The target is ribose-5-phosphate isomerase B.

Target sequence: MKLIIGSDHGAVDLKEEVKRVLKEEFAEVEVEDVGTFGTESVDYPDVAEKVCTPVANGEADRGIVLCGTGIGISIAANKIKGIRAALCHETYTAKMSREHNNANVLAMGGRTTGFEIADEIVRTWMKTEFAGGRHERRVNKIMALEAK

Starting binder sequence: RVDKRSPAFRAMREELKALYLEYKAKGAYDYSEDDDDLLQELRREAFRIGEKYGLERYVRRMRPIDIPHIVYGPLQ

Folding the sequences together gives this model.
Amino acid sequence: MKLIIGSDHGAVDLKEEVKRVLKEEFAEVEVEDVGTFGTESVDYPDVAEKVCTPVANGEADRGIVLCGTGIGISIAANKIKGIRAALCHETYTAKMSREHNNANVLAMGGRTTGFEIADEIVRTWMKTEFAGGRHERRVNKIMALEAK
Amino acid sequence: RVDKRSPAFRAMREELKALYLEYKAKGAYDYSEDDDDLLQELRREAFRIGEKYGLERYVRRMRPIDIPHIVYGPLQ
Repeated sequence: MKLIIGSDHGAVDLKEEVKRVLKEEFAEVEVEDVGTFGTESVDYPDVAEKVCTPVANGEADRGIVLCGTGIGISIAANKIKGIRAALCHETYTAKMSREHNNANVLAMGGRTTGFEIADEIVRTWMKTEFAGGRHERRVNKIMALEAK
Repeated sequence: RVDKRSPAFRAMREELKALYLEYKAKGAYDYSEDDDDLLQELRREAFRIGEKYGLERYVRRMRPIDIPHIVYGPLQ
């Protein structure tokens, strides 16, 4: 599995914590970090594009996008055709985003998520499979909205 | 699981209050998303304070936006 991760400057520390969990607990996952890497101010829609474009075109399997609240970057990610980005707040939303919604991008907020909770979100999100069945029909309706 | 009446928790809370006041004076809570460096610094310092009192897991569950409510908020 290949995963792309990115953040604006407001979530660099959270991005590093997420990368630590992935390296320590999901070592088989190839993780590419597209930035930002320091105090450089970047616009979160540009980060969303860098993460989501490889996911949308099949070059990567999943993405993680992070900003101050997660809200703006999740909105931006969902403008990219083929993306189902889910802003998750705890393990329940992380589980449902995968199991029911087949989310291919996880969004979180650096100011709005404690690191212990973020660790649990990532573990749940990485381990939860899409259930298919009746949920696939609904996901197909979500994707059909892009063609309108 | 955390005893918020314990001497350790009370001492930690006083240090977190001092930390909050320092960063508030620097502008960390001025509603600017561009001040995210200050909030990340504050969280790093809060982790160090939590470790000092053996309460690191509690502090690692906190959000930077929770700190004013923890140090000033009613206990109910």

Every structure and binding outcome here is a computed prediction, not a measurement.

## Mutant 1: p.Ile65Asp

Binder Ile65, in helix 4, only grazes target Arg111 and Thr112. Set against the starting design, the predicted affinity of the p.Ile65Asp mutant comes out far behind.

The mutant cannot be placed reliably on the target, so its contacts are unknown. An acid near an arginine looks attractive, but losing a hydrophobic side chain probably costs more than the charge can repay.

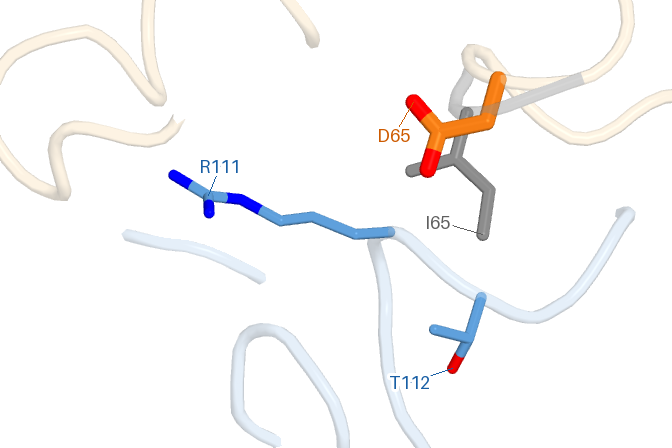
Close-up of p.Ile65Asp with target Arg111 and Thr112, showing the old side chain in gray, the new one in orange and target residues in blue. Throughout, dashed lines are the polar contacts of just the one model drawn; some don't hold up in repeat predictions, and the text doesn't count them.

## Mutant 2: p.Asp36Trp/p.Gln40Asn

In binder helix 2, Asp36 rests against target Gly10 and forms a salt bridge with Arg111. Binder Gln40 hydrogen-bonds to the backbone of target His9, Val12 and Asp13, and lies against Asp13. In the presence of p.Asp36Trp/p.Gln40Asn, modelled binding appears greatly diminished.

No dependable complex emerges. Tryptophan removes a charge and asparagine shortens the amide's reach, so either could be responsible.

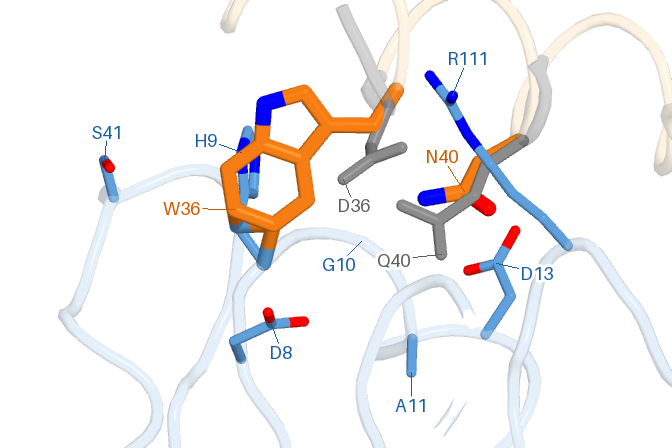
Close-up of p.Asp36Trp/p.Gln40Asn with target Asp8, His9, Gly10, Ala11, Asp13, Ser41 and Arg111.

## Mutant 3: p.Ile65Asn

A neutral amide replaces binder Ile65, which brushes target Arg111 and Thr112. Predicted binding deteriorates versus the starting design.

The loss is smaller than with aspartate, although the binder's placement is again uncertain. Negative charge therefore seems only part of the problem, and the position may need nonpolar bulk.

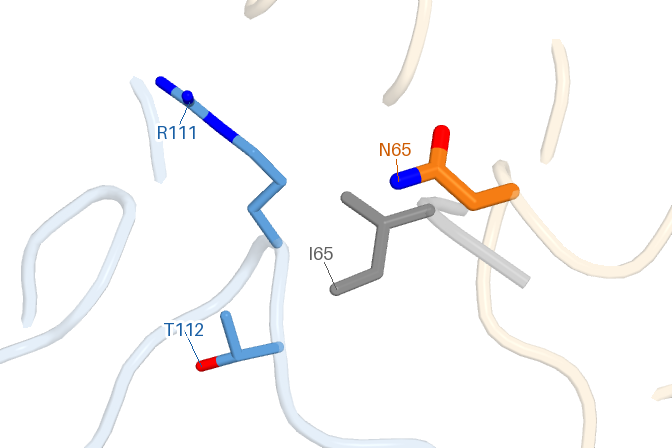
Close-up of p.Ile65Asn with target Arg111 and Thr112.

## Mutant 4: p.Gln40Gly/p.Arg63Gln

Binder Gln40 bonds to the target backbone at His9, Val12 and Asp13, while Arg63, in a binder loop, leans on target Thr112 and Thr113. With p.Gln40Gly/p.Arg63Gln, the computed association seems to deteriorate sharply.

There is no trustworthy arrangement to inspect. Glycine removes the hydrogen-bonding side chain and tends to destabilize helices, making it a plausible cause, but the substitutions are not tested separately.

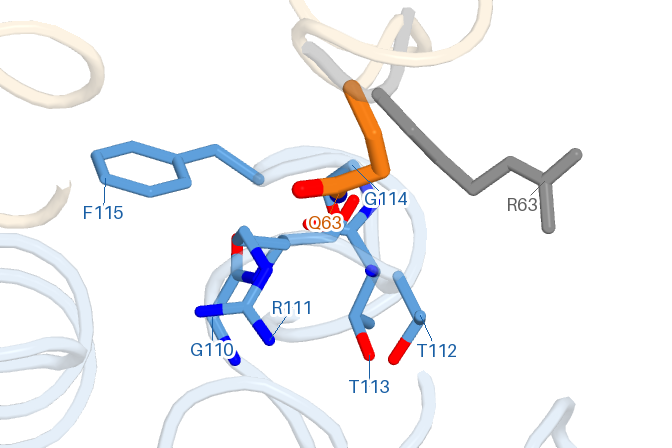
Close-up of p.Arg63Gln, overlaid on the earlier design's pose, with target Gly110 through Phe115.

## Mutant 5: p.Arg60Glu

Binder Arg60, in helix 3, forms salt bridges with target Glu17, Glu116 and Asp119, close to the target's positive Arg20. It also meets target Phe115 and Glu116 through packing and backbone-to-backbone hydrogen bonds. Following p.Arg60Glu, the complex shows severely impaired predicted binding.

The model settles on no clear binding mode. Reversing the charge probably turns attraction to the acidic patch into repulsion, which target Arg20 cannot offset.

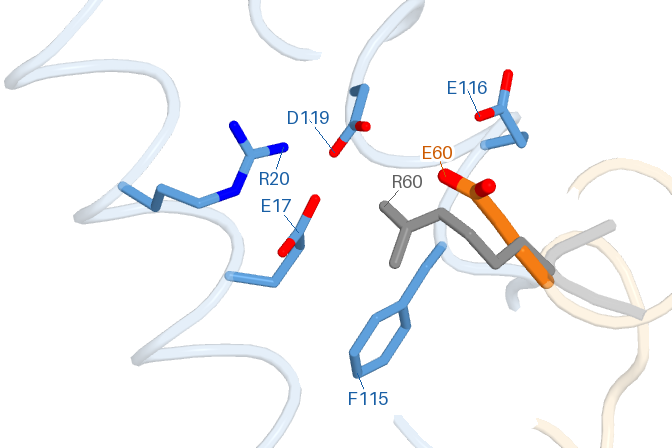
Close-up of p.Arg60Glu, overlaid on the earlier design's pose, with target Glu17, Arg20, Phe115, Glu116 and Asp119.

## Mutant 6: p.Ile65Glu

Glutamate, a longer acid than aspartate, replaces binder Ile65 at its light contact with target Arg111 and Thr112. The mutant's expected affinity comes out far behind that of the starting design.

Its contacts cannot be read reliably. Extra reach brings no rescue, which fits a preference for a hydrophobic residue, whether for the interface or for the binder's own fold.

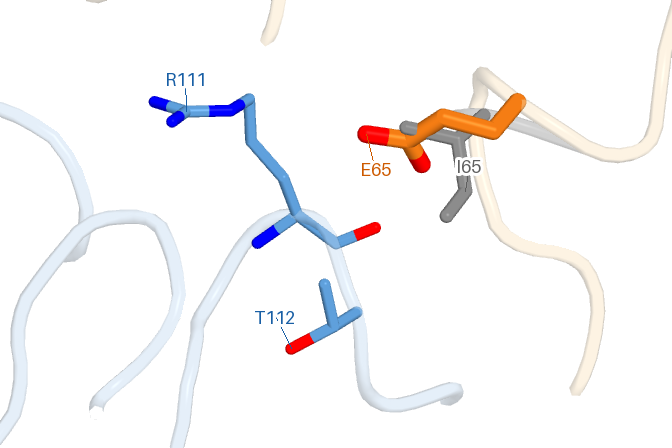
Close-up of p.Ile65Glu, overlaid on the earlier design's pose, with target Arg111 and Thr112.

## Mutant 7: p.Gln40Asn

This substitution keeps the amide with which binder Gln40 reaches target His9, Val12 and Asp13, but shortens the side chain by one carbon. In its presence, predicted binding appears much diminished.

The bound geometry is unresolved. Backbone groups have little freedom to move toward a shorter partner, so length probably matters. This substitution alone could account for the loss in mutant 2, leaving the effect of p.Asp36Trp unknown.

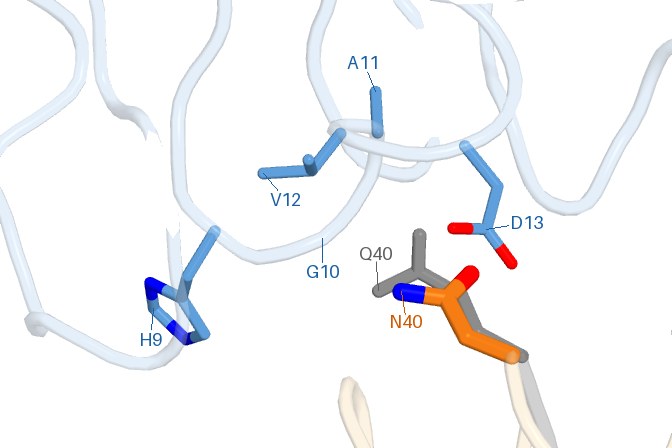
Close-up of p.Gln40Asn, overlaid on the earlier design's pose, with target His9 through Asp13.

## Mutant 8: p.Asp37Asn

Binder Asp37, in helix 2, makes only glancing contact with target His9 and Thr39. With asparagine in its place, computed binding improves over the starting design, and this mutant becomes the working design.

Asn37 settles against target Thr39 and hydrogen-bonds to its backbone, while binder Gln40 gains packing against target Gly10. Unlike a carboxylate, an amide can donate a hydrogen bond, which may explain why it suits this target loop.

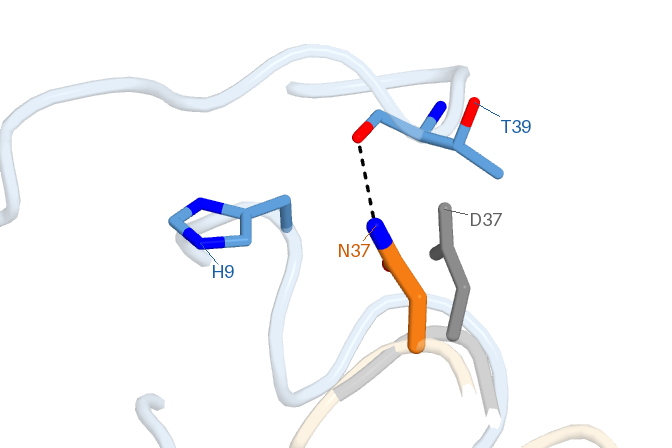
Close-up of p.Asp37Asn with target His9 and Thr39.

## Mutant 9: p.Gln40Arg/p.Ile65His

In the working design, Gln40 keeps its backbone hydrogen bonds and lies against target Gly10 and Asp13, while Ile65 skims target Arg111 and Thr112. With p.Gln40Arg/p.Ile65His, the modelled association seems to deteriorate greatly.

No convincing placement is found. Arginine may be too long for the glutamine site, and histidine may replace isoleucine poorly, but their effects cannot be separated.

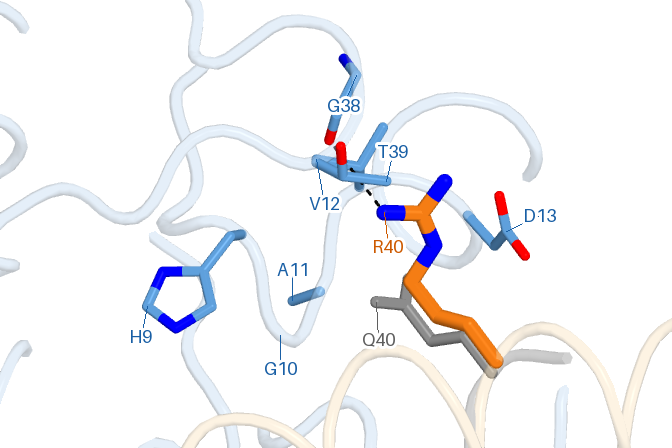
Close-up of p.Gln40Arg with target His9 through Asp13, Gly38 and Thr39.

## Mutant 10: p.Asn37Ser

Binder Asn37 rests on target Thr39 and bonds to its backbone. Following p.Asn37Ser, the complex shows impaired predicted binding relative to the working design.

Ser37 hardly reaches Thr39, the hydrogen bond disappears, and binder Gln40 loses its packing against target Gly10. Serine can also donate a hydrogen bond, but is probably too short to do so here.

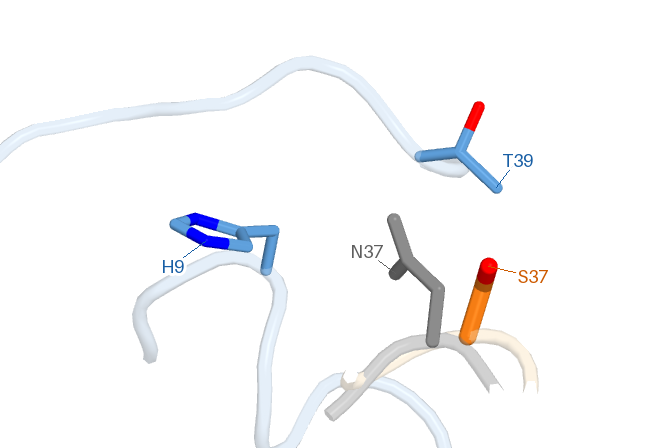
Close-up of p.Asn37Ser with target His9 and Thr39.

## Mutant 11: p.Asp35Met

Binder Asp35, in helix 2, has no consistent contact with the target. Set against the working design, the predicted affinity of the p.Asp35Met mutant comes out ahead, and Met35 is carried forward with Asn37.

Met35 lies against target Arg111, plausibly because a flexible nonpolar side chain suits arginine's hydrocarbon stem. Binder Gln40 gains a hydrogen bond to the backbone of target Gly10, and the salt bridge to target Asp13 passes from binder Arg44 to Arg43.

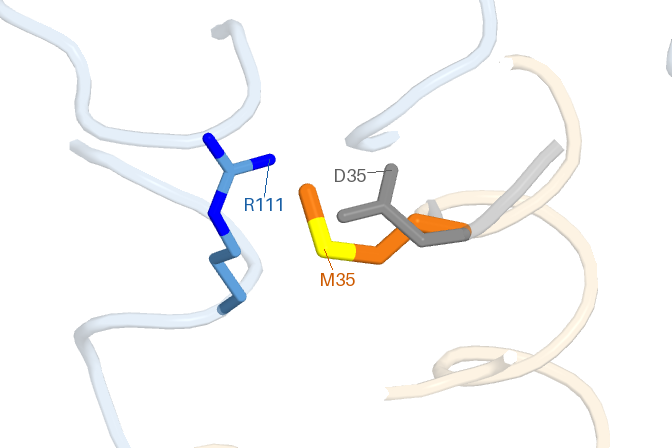
Close-up of p.Asp35Met with target Arg111.

## Mutant 12: p.Met62Arg

Met62 sits in a binder loop, just within reach of target Gly114. In the presence of p.Met62Arg, computed binding appears diminished compared with the working design.

Arg62 makes the same marginal contact, so the local picture does not explain the loss. Elsewhere, binder Gln40 loses its bond to target Gly10, binder Ile65 loses packing against target Arg111, and target Asp13 pairs with binder Arg44 again. The effect may be indirect.

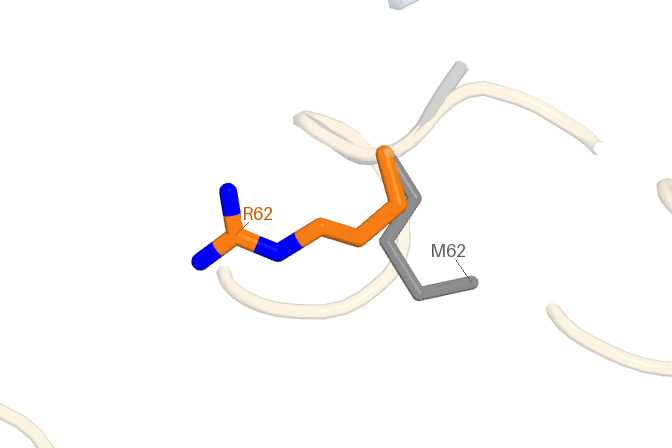
Close-up of p.Met62Arg, with no target residue near enough to be drawn.

## Mutant 13: p.Arg60Glu

Binder Arg60 still bridges target Glu17, Glu116 and Asp119, and its charge is now reversed with Met35 and Asn37 present. Predicted binding deteriorates steeply versus the working design.

Again the binder has no reliable placement. The gains in helix 2 apparently cannot compensate for an acid facing this acidic patch.

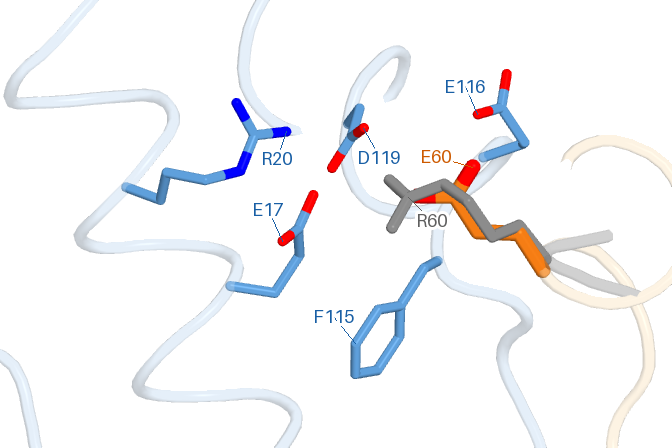
Close-up of p.Arg60Glu, overlaid on the earlier design's pose, with target Glu17, Arg20, Phe115, Glu116 and Asp119.

## Mutant 14: p.Arg61Tyr/p.Arg63Ala

Binder Arg61, in helix 3, rests on target Glu116, and binder Arg63 on target Thr112 and Thr113. With p.Arg61Tyr/p.Arg63Ala, the modelled association seems to improve, and both substitutions join the working design.

Tyr61 keeps the Glu116 contact and adds target Ile117, while Ala63 still meets both threonines. Binder Gln40 gives up its bond to target Gly10, and binder Arg44 replaces Arg43 opposite target Asp13. The ring may cover more nonpolar surface, and alanine may fit without immobilizing a long side chain, but neither can be credited alone.

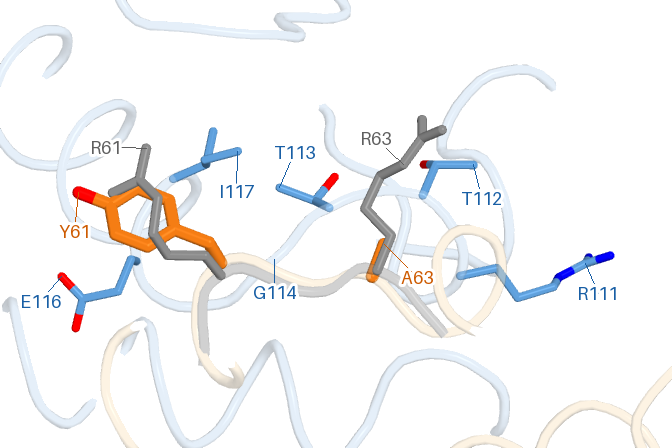
Close-up of p.Arg61Tyr/p.Arg63Ala with target Arg111 through Gly114, Glu116 and Ile117.

## Mutant 15: p.Gln40Asn

Binder Gln40, still bonded to the backbone of target His9, Val12 and Asp13, is shortened in the updated working design. Following p.Gln40Asn, the complex shows impaired predicted binding, though the drop is smaller than in mutant 7.

Asn40 stays against target Asp13 and bonds to the backbone of His9 and Gly10, but no longer to Val12 or Asp13. The shorter amide apparently cannot span the whole site.

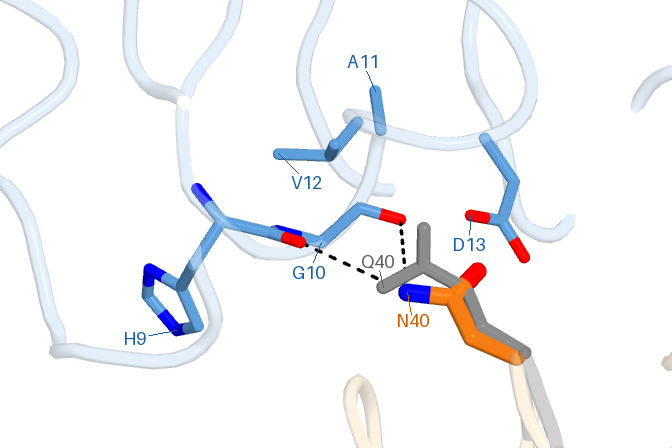
Close-up of p.Gln40Asn with target His9 through Asp13.

## Mutant 16: p.Gln40Tyr

An aromatic side chain now replaces binder Gln40 opposite target His9, Val12 and Asp13. The mutant's computed affinity comes out far behind that of the working design.

Tyr40 lies against Asp13 but makes none of the backbone hydrogen bonds, suggesting that packing cannot replace them. Target Asp13 also switches from binder Arg44 to Arg43, a swap that accompanies both gains and losses and so explains little.

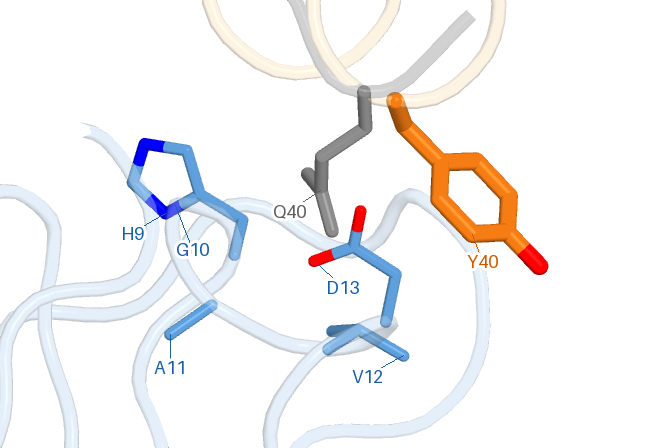
Close-up of p.Gln40Tyr with target His9 through Asp13.

## Mutant 17: p.Gln40Tyr/p.Ala63Asn

This pair changes binder Gln40, with its bonds to the target backbone, and binder Ala63, which sits against target Thr112 and Thr113. In its presence, predicted binding appears greatly diminished relative to the working design.

The complex is too uncertain for contacts to be assigned. Tyr40 alone produces a large loss, so little can be inferred about Asn63.

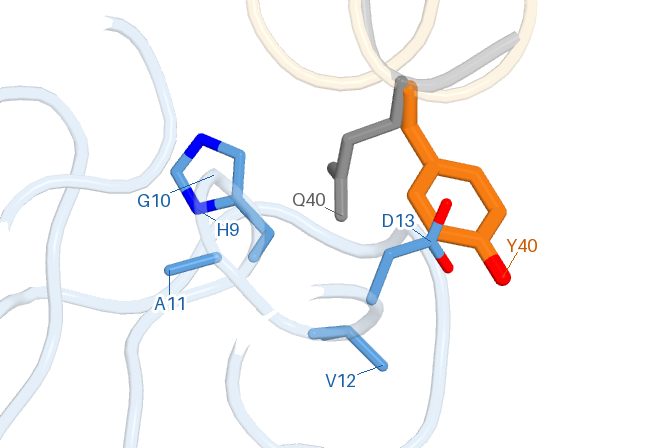
Close-up of p.Gln40Tyr, overlaid on the earlier design's pose, with target His9 through Asp13.

## The final design and the target's preferences

The best design overall is mutant 14, which carries p.Asp35Met/p.Asp37Asn/p.Arg61Tyr/p.Arg63Ala and is predicted to bind far better than the start, with a confidently modelled interface.

Final sequence: RVDKRSPAFRAMREELKALYLEYKAKGAYDYSEDMDNLLQELRREAFRIGEKYGLERYVRYMAPIDIPHIVYGPLQ

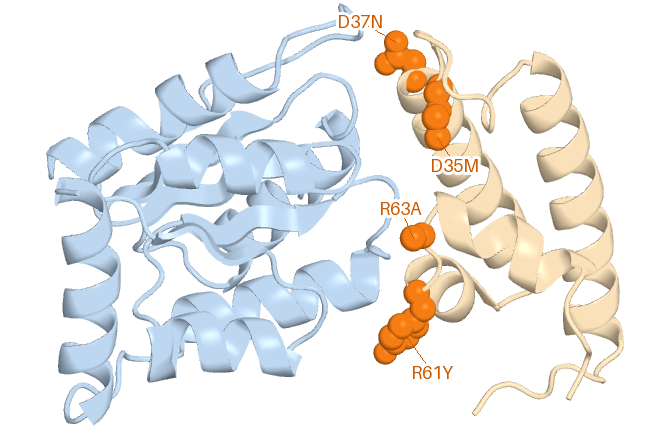
The whole final complex, with the target in pale blue, the binder in pale orange and side chains that differ from the start as orange spheres.

The predictions most clearly favor glutamine at binder position 40, reaching the backbone of target His9, Val12 and Asp13, and arginine at position 60, facing target Glu17, Glu116 and Asp119. At binder position 37, they favor an amide that can bond to the backbone of target Thr39.

Around target Arg111, they favor nonpolar side chains at binder positions 35 and 65. In the final model, Ile65 lies against target Arg111 and Thr112 and shares a backbone hydrogen bond with Arg111. Binder Tyr61 and Ala63 are favored as a pair, with the ring against target Glu116 and Ile117 and the small residue against Thr112 and Thr113.

Other contacts persist without being tested individually. Binder Asp36, Leu39 and Pro64 meet target Arg111, binder Arg43 and Phe47 cover target Phe115, and binder Arg44 and Arg57 pair with target Asp13 and Glu116, respectively.

In the binder, the predictions disfavor shortening or enlarging Gln40, an acid at position 60, serine or aspartate at 37, arginine at 62, and an acid or asparagine at 65, however slight that position's contact first looks.